The target is 2-hydroxy-3-keto-5-methylthiopentenyl-1-phosphate phosphatase from Syntrophus.

Here is its sequence: MSGRKSVDDRKKRNAKKMGRQKTLILCDFDGTTCSNDMGNTIMNRFAKGWQEIDRSYCANVIGSRLAYLQIQPLFRGTERGMVNYALEHEKLDPHFGSFYENCRDKGIDLKIVSDGLDFYISSILQKHGLEEIEFYANRIVFHNDAKVSLEFPSPRNGCDLCGTCKSTILDSHRESYDSIIYVGDSYSDVCPSQKADLVFAKPILSEKCRKRGKACIDYENFRDVAEYLSKMLETEESRKVELRPLRGVTG

And here is our starting minibinder: GDEEAERRLERAQRALARAELYLAYLLVVGPANGVTPEEIRRAEQEVAAAEDRVERRLREVRRRERERQ

Predicted complex (target, then binder):
């Protein structure tokens, strides 16, 4: 690592002088990267009775951090059992892997921000050969008596709406990237979407973004995201290559 | 100083990147969403203005580098 910063800094500086841009894509996991809600899937099997607490969350009486703390004592299961169940029921978007590879080839960074649990995100990514993708999520700690503890490594102080604050994570990347694109699906994505430069949205999020005047693109799966992103990048590149009147100038 | 000139350049580069992304969005998805030619023209003007700001900041950075030699 010691010589790496110097070389990388010079390359980035030269790229900026030539007009190259750094883009980050932040993706939600449940309902987005996975087409199904794995958090609900896990809790239905291993945290019986959780639905009563979730009703308070859905009615906006409490945030998801407080809901998780109330659900925590309902969990019963082992790490192996929960991982096996997650891997049996996950529905990763079939176009996500190729989308990620294409982003990497173009120098576009992609990270996952999730209010779900780290164990299933990590295990699902590993199953699909995507373990190098950085993600932020709530942490589960498994104990010997089939009980768990939940931890929240990325909270927002003074706010209990989410266990992992996606908006704060987006903000922490603002100075490292020229543009941040957000991909999401539902209510927990509204806050980060308002801070992103462009949003890909499924119907619930799309409606919320439109009411707020936020630029968004409707999508169904990551093939759509890939196609629109490619068209936009092509459009940017074509405008840079197109003839402007030659100014022989500069002088 | 020199660090402030670099920060001004970086801010100008981010503003250009965002303007370019927004223009690309309007061109790719705007027709289906009823975007007008005037909205596109305004976005094009914002890109041009951002390009001019980047050029000015870049000239300032280059001038300070020469002065240090």
């Amino acid at each position: 690592m010691s010589g790496r910063k110097s070389v990388d800094d010079r390359k980035k500086r030269n790229a900026k002088k030539m007009g190259r841009q750094k883009t980050l894509i932040l993706c939600d996991f449940d309902g987005t990267t996975c087409s199904n809600d794995m958090g609900n899937t896990i809790m239905n099997r291993f945290a019986k009775g959780w639905q009563e607490i979730d009703r308070s969350y859905c009615a906006n009486v409490i945030g998801s951090r407080l809901a998780y703390l109330q659900i925590q004592p309902l969990f019963r299961g082992t790490e192996r059992g929960m991982v096996n169940y997650a891997l049996e029921h996950e529905k990763l978007d079939p176009h996500f892997g190729s989308f990620y590879e294409n982003c990497r080839d173009k120098g576009i960074d992609l990270k996952i921000v999730s209010d779900g649990l780290d164990f299933y995100i990590s295990s699902i990514l590993q199953k699909h050969g995507l373990e190098e993708i950085e993600f932020y999520a709530n942490r589960i700690v498994f104990h010997n008596d089939a009980k768990v503890s939940l931890e929240f490594p990325s909270p927002r102080n003074g706010c209990d709406l989410c266990g992992t604050c996606k908006s704060t994570i987006l903000d922490s990347h603002r100075e490292s990237y020229d543009s941040i694109i957000y991909v999401g699906d539902s209510y927990s994505d509204v806050c980060p979407s308002q801070k992103a430069d462009l949003v890909f949205a499924k119907p619930i999020l799309s409606e919320k973004c439109r009411k707020r005047g936020k630029a968004c693109i409707d999508y169904e799966n990551f093939r759509d995201v890939a196609e629109y992103l490619s068209k936009m990048l092509e459009t940017e590149e074509s405008r840079k290559v197109e003839l402007r009147p030659l100014r022989g100038v500069t002088g | 100083g020199d660090e402030e000139a670099e920060r001004r350049l970086e801010r100008a580069q981010r503003a250009l990147a965002r303007a370019e992304l927004y223009l690309a969005y309007l061109l790719v998805v705007g027709p289906a969403n009823g975007v007008t030619p005037e909205e596109i023209r305004r976005a094009e003007q914002e890109v041009a203005a951002a390009e001019d700001r980047v050029e000015r900041r870049l000239r300032e950075v280059r001038r300070r580098e020469r002065e240090r030699q």

Every structure and binding effect we discuss is a model's prediction, and none is an experimental finding.

Our first mutant makes three replacements in the binder: A17H, L27H and R59T. On the first helix, A17 rests against target Q21 and D178, and L27 against target T235. R59, on the second helix, has no lasting contact. From the prediction, it seems that this mutant binds far less strongly than the starting design. It finds no reliable position on the target. Histidine may be too large for the alanine's space, but we cannot separate the three replacements.

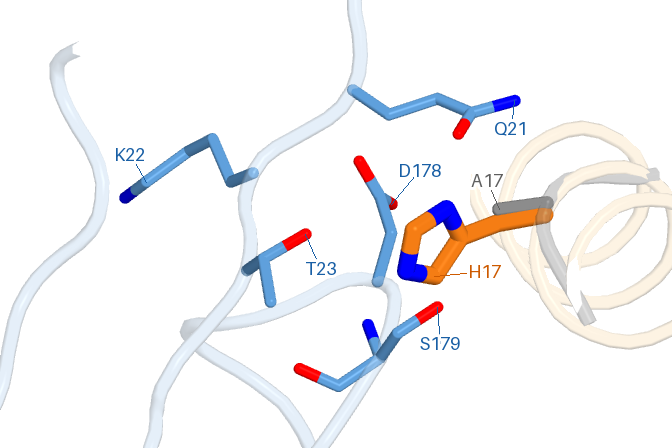
A17H is overlaid on the earlier pose near target Q21 and D178, with the old side chain gray, the new one orange and target residues blue. In every panel, a dashed line is a polar contact in that particular model; the description keeps to bonds found in a majority of the models.

Back on the starting design, take E6R, E20D, A24V and V29S. E6 has no steady partner, while E20 forms a salt bridge with target K240. A24 nestles among target M232, T235 and E236, and V29 touches target I217 and Y228. With these replacements, the binder is expected to bind far less tightly. Its placement is too uncertain to read contacts from. Crowding by the branched valine at 24 is one possible cause, and a polar serine at 29 is another.

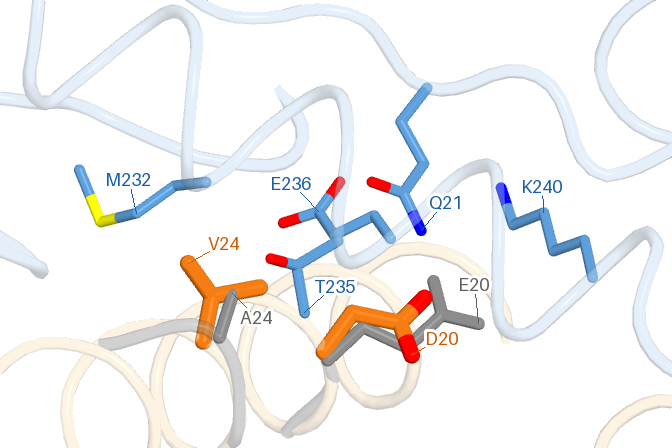
A24V and E20D are overlaid on the earlier pose beside target M232, T235, E236 and K240.

Now consider R11K, Q13Y, V29M and R62E. Q13 leans on target K16 and hydrogen-bonds to its backbone, V29 meets target I217 and Y228, and neither arginine has a steady contact. In this mutant, the predicted bond with the target is stronger, so all four replacements go forward in the current lead. Y13 lies against target K17 and R20, while M29 only grazes target C216, I217 and Y228. An aromatic ring suits the long carbon stems of lysine and arginine, which may help, though no replacement is tested alone.

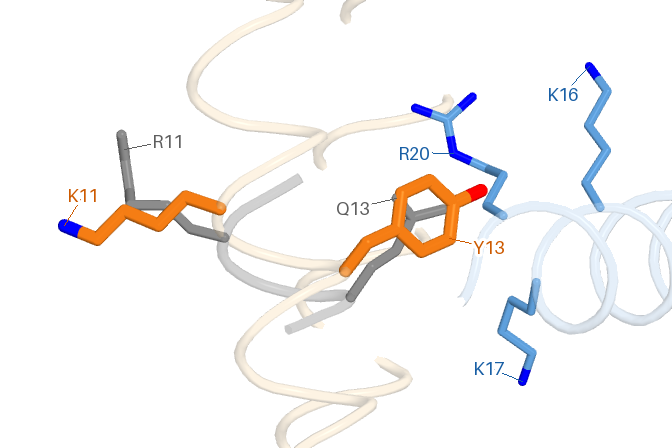
Q13Y and R11K appear with target K16, K17 and R20.

Next is R14K, at a first-helix arginine that lies against target D178. When it is introduced, the modelled complex is far weaker than with the current lead. The lysine still touches D178 and even hydrogen-bonds to the backbone of target E175. The charge is unchanged too, and the contacts do not explain so large a loss.

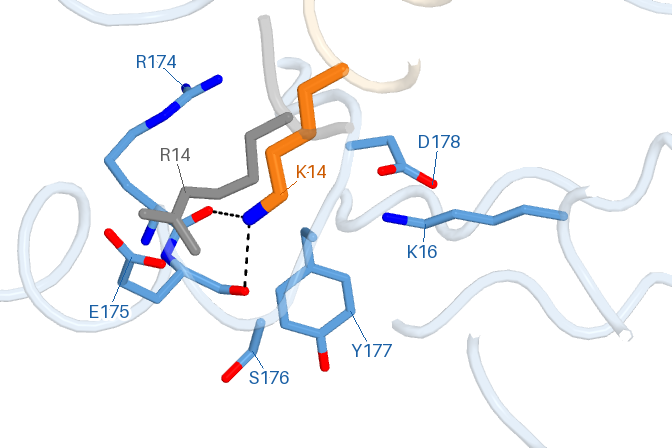
R14K is shown among target R174, E175 and D178.

What about R14H, R18Y, L27Q and V28L? R14 touches target D178, and R18 hydrogen-bonds to that residue's backbone while forming a salt bridge with target D197. L27 meets target T235, and V28 fits against target Y228, K231 and M232. It seems from the model that this mutant binds far less strongly than the current lead. No dependable arrangement emerges. Removing two arginines from an acidic patch is a plausible cause, although the other replacements could contribute.

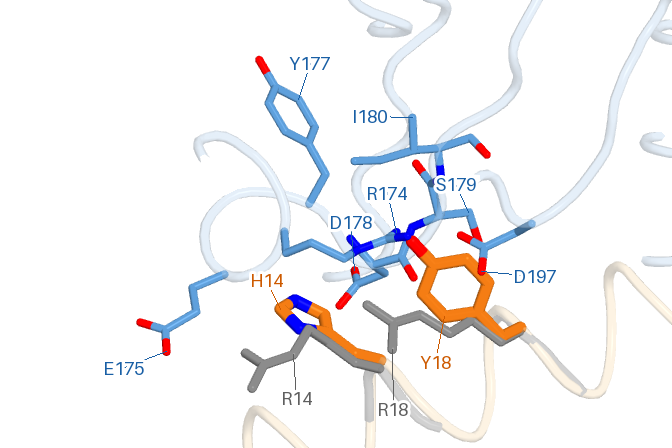
R18Y and R14H are overlaid on the earlier pose near target R174, D178 and D197.

We turn to E10K, R18P, L21F and E51Q. E10 pairs with target R20, and R18 holds target D178 and D197. L21 sits against target D197 and L198, with a backbone hydrogen bond to target E236, while E51 brushes target K17. With these replacements, the binder is expected to bind less tightly. It docks differently, with F21 against target Y228, K231, M232 and T235, and the other three new residues lacking steady contacts. Proline cannot make the arginine's bonds and tends to disturb helices, which may encourage the shift.

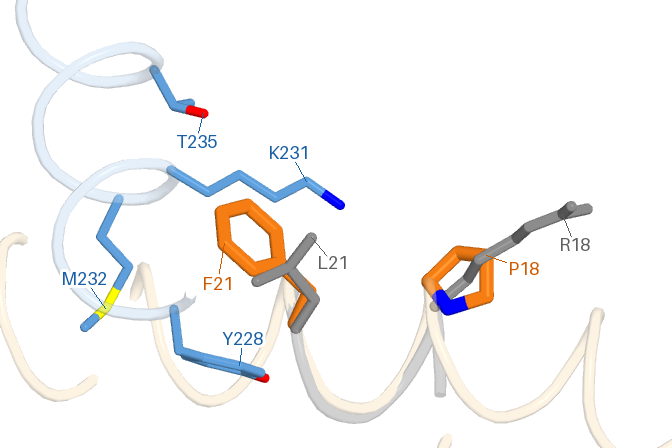
L21F and R18P are shown by target Y228, K231, M232 and T235, with the old binder overlaid on the new pose.

Another mutant combines Y25F, V54A and E55L. Y25 lies on a hydrophobic patch formed by target L198, A215 and I217, while the other two, on the second helix, have no steady target contact. Here the computed bond with the target is stronger than in the current lead, and we keep all three replacements. F25 covers the same patch, A54 and L55 stay out of the interface, and binder M29 now settles onto target I217. The gain could come from subtle repacking at the interface or within the binder.

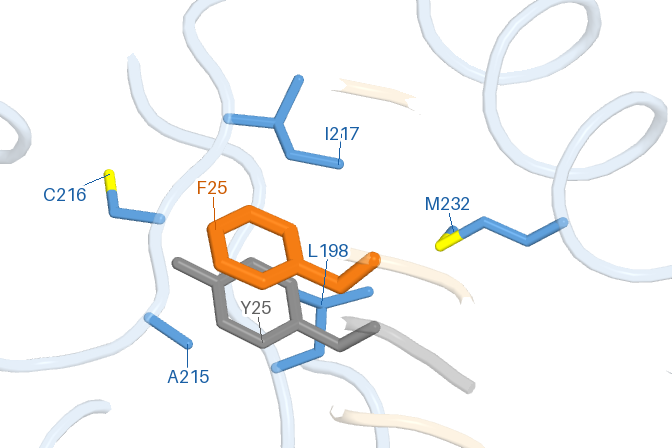
Y25F faces target L198, A215, C216, I217 and M232.

Now take E6Y, Y13D, L27R and V61W. Y13 rests on target K17 and L27 on target T235, while E6 and V61 have no regular partners. When these are introduced, the predicted complex is far weaker. The binder cannot be placed with confidence. Losing the ring at 13 may matter, as may a positive charge at 27 near target R239, but their effects are entangled with the rest.

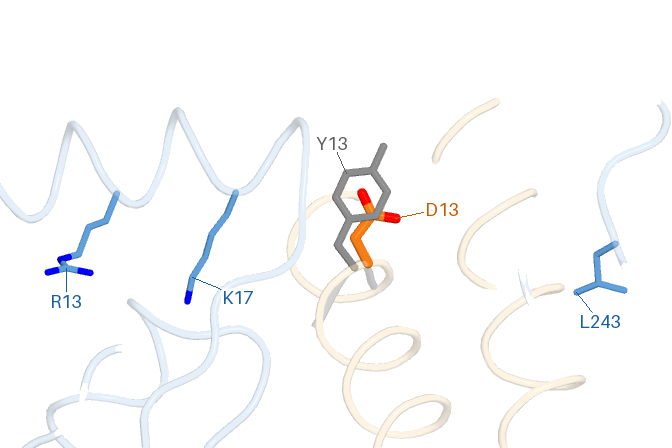
Y13D is drawn with target R13, K17 and L243.

Let's look at R18K alone. The arginine bridges to target D197 and hydrogen-bonds to the backbone of target D178, close to the positive charge of target R174. It seems that this mutant binds less strongly than the current lead, according to the prediction. Lysine still touches D197 and remains near R174, but both the salt bridge and the hydrogen bond are gone. This site probably needs the reach and multiple hydrogen-bond donors of arginine as well as its charge.

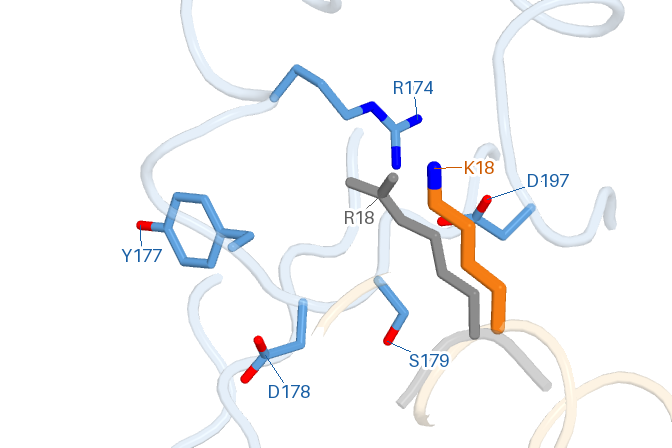
R18K sits beside target R174, D178 and D197.

R59E reverses a charge on the second helix, where the arginine has no lasting target contact. With it, the binder is expected to bind about as tightly, and the current lead stays. The glutamate just skims target R10, and binder Y13 gains a hydrogen bond to target N14. These additions apparently count for little.

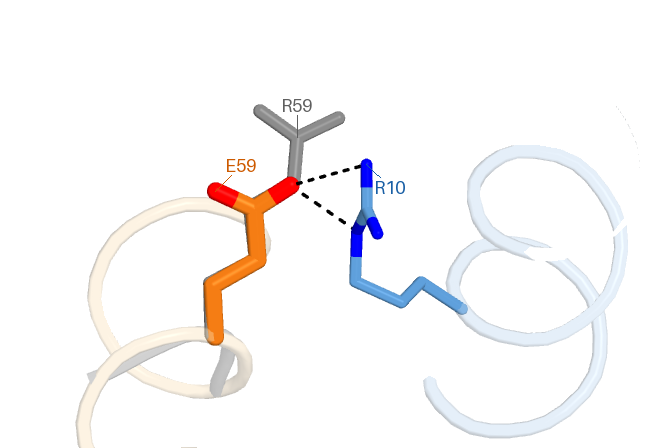
R59E is shown with target R10, with the old binder overlaid on the new pose.

Next come E6G, L16K and L27F, all on the first helix. Only L27 has a steady contact, with target T235. In this mutant, the modelled bond with the target is far weaker than in the current lead. Yet F27 still meets T235, binder K16 grazes target M18, and binder E44 gains a salt bridge to target R239. The contacts leave the loss unexplained, though glycine might destabilize the helix.

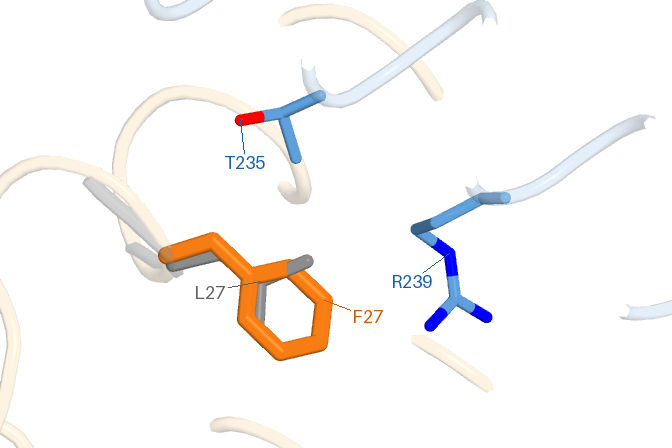
L27F appears next to target T235 and R239.

E62D shortens a second-helix glutamate that only brushes target R10. When it is introduced, the predicted complex is essentially no different, so we keep E62. The aspartate makes a salt bridge with R10, and binder E10 makes one with target K17, while binder L21 loses touch with target D197. These changes may cancel, or the bridges may be worth little because water competes for their charges.

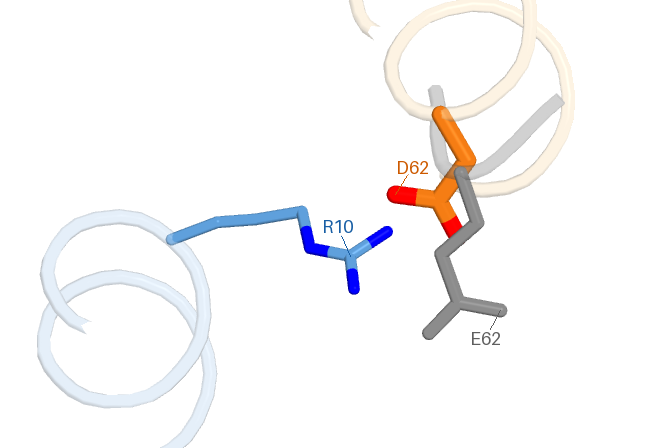
E62D is shown alongside target R10.

Now consider E20R, a charge reversal on the first helix. In the current lead, this glutamate makes only a glancing contact with target E236. It seems from the model that the mutant binds more strongly, and it becomes the current lead. The arginine lies against target K240 despite their like charges, and binder E44 gains a salt bridge to target R239. Packing by the longer side chain may outweigh the repulsion, and removing an acid near E236 may also help.

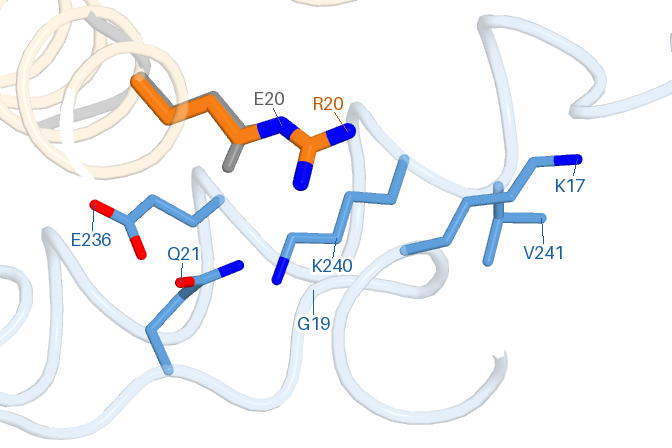
E20R is drawn with target Q21, E236 and K240.

L27D puts an acid where leucine now touches both target T235 and R239. With this replacement, the binder is expected to bind about as tightly, and we retain leucine. Aspartate keeps the T235 contact and forms a salt bridge with R239. Binder E44 also comes to rest on R239, while binder A24 loses contact with T235. Charge pairing may be making up for lost hydrophobic packing.

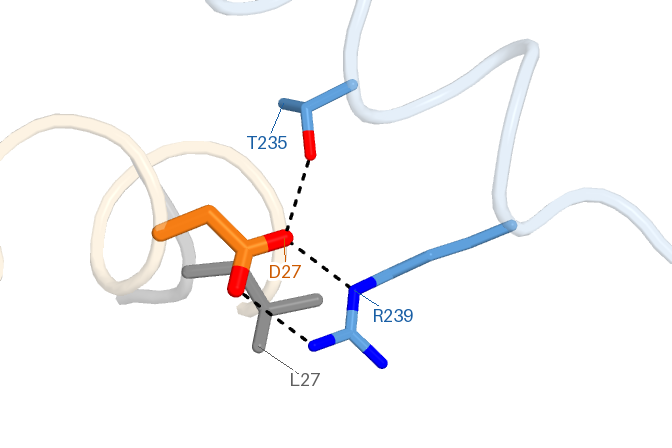
L27D lies beside target T235 and R239.

What about Y13Q, A24Q and L27N? Y13 lies along target K16 and K17 and hydrogen-bonds to the backbone of target R13. A24 is tucked against target M232, T235 and E236, and L27 meets target T235 and R239. In this mutant, the computed bond with the target is far weaker than in the current lead. No trustworthy placement is found. Since the starting design docks with Q13, and position 27 tolerates aspartate, crowding at 24 is a reasonable but unproven suspect.

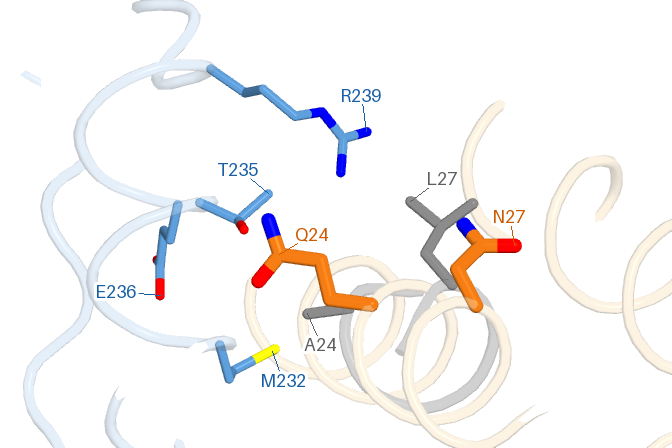
A24Q and L27N are shown with target M232, T235, E236 and R239.

F25Y restores the hydroxyl to the ring resting on target L198, A215 and I217. When it is introduced, the modelled complex is about as tight as before, and the current lead keeps phenylalanine. Tyrosine covers the same patch and adds a hydrogen bond to the backbone of target C216, which perhaps only repays the cost of taking the hydroxyl out of water. This suggests that Y25F alone may not account for the earlier gain it shares with V54A and E55L.

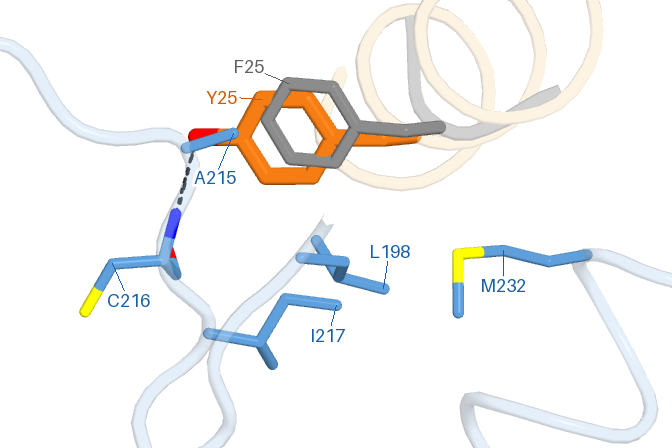
F25Y faces target L198, A215, C216 and I217.

Our best design therefore carries R11K, Q13Y, E20R, Y25F, V29M, V54A, E55L and R62E. It is predicted to bind far more strongly than the starting design, with a confidently modelled interface.

Here is its sequence: GDEEAERRLEKAYRALARARLYLAFLLVMGPANGVTPEEIRRAEQEVAAAEDRALRRLREVERRERERQ

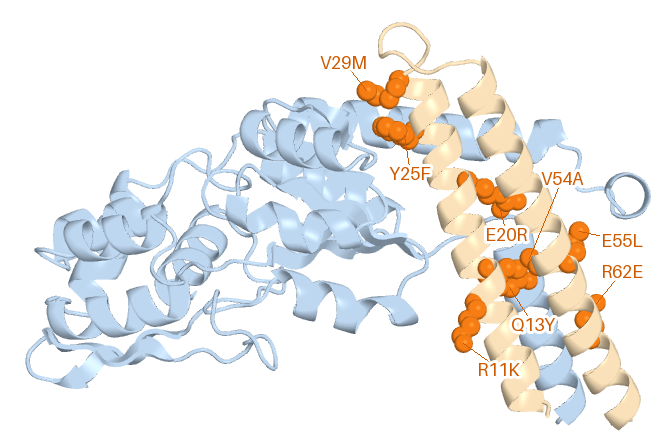
The whole final complex shows the target in pale blue and the binder in pale orange, with side chains that differ from the start as orange spheres.

So what does this target want? The predictions favor an interface carried mainly by the binder's first helix. They favor arginines at 14 and 18 against the acidic patch of target D178 and D197, and arginine over glutamate at 20, beside target K240. They accept either phenylalanine or tyrosine at 25, on target L198, A215 and I217, and either leucine or aspartate at 27, by target T235 and R239.

With less certainty, because these positions change only in combination, they favor tyrosine at 13 along target K16 and K17, small alanines at 17 and 24, and hydrophobic side chains at 21, 28 and 29. The second helix adds supporting contacts, with E44 pairing with target R239, and L58, V61 and E65 gathering around target R13.

The predictions argue against lysine as a substitute at 14 or 18 and, more tentatively, against bulk at 17 or 24 and proline or glycine within the first helix. They also warn against trusting an extra salt bridge or hydrogen bond on sight, since several appear here with no gain in predicted binding.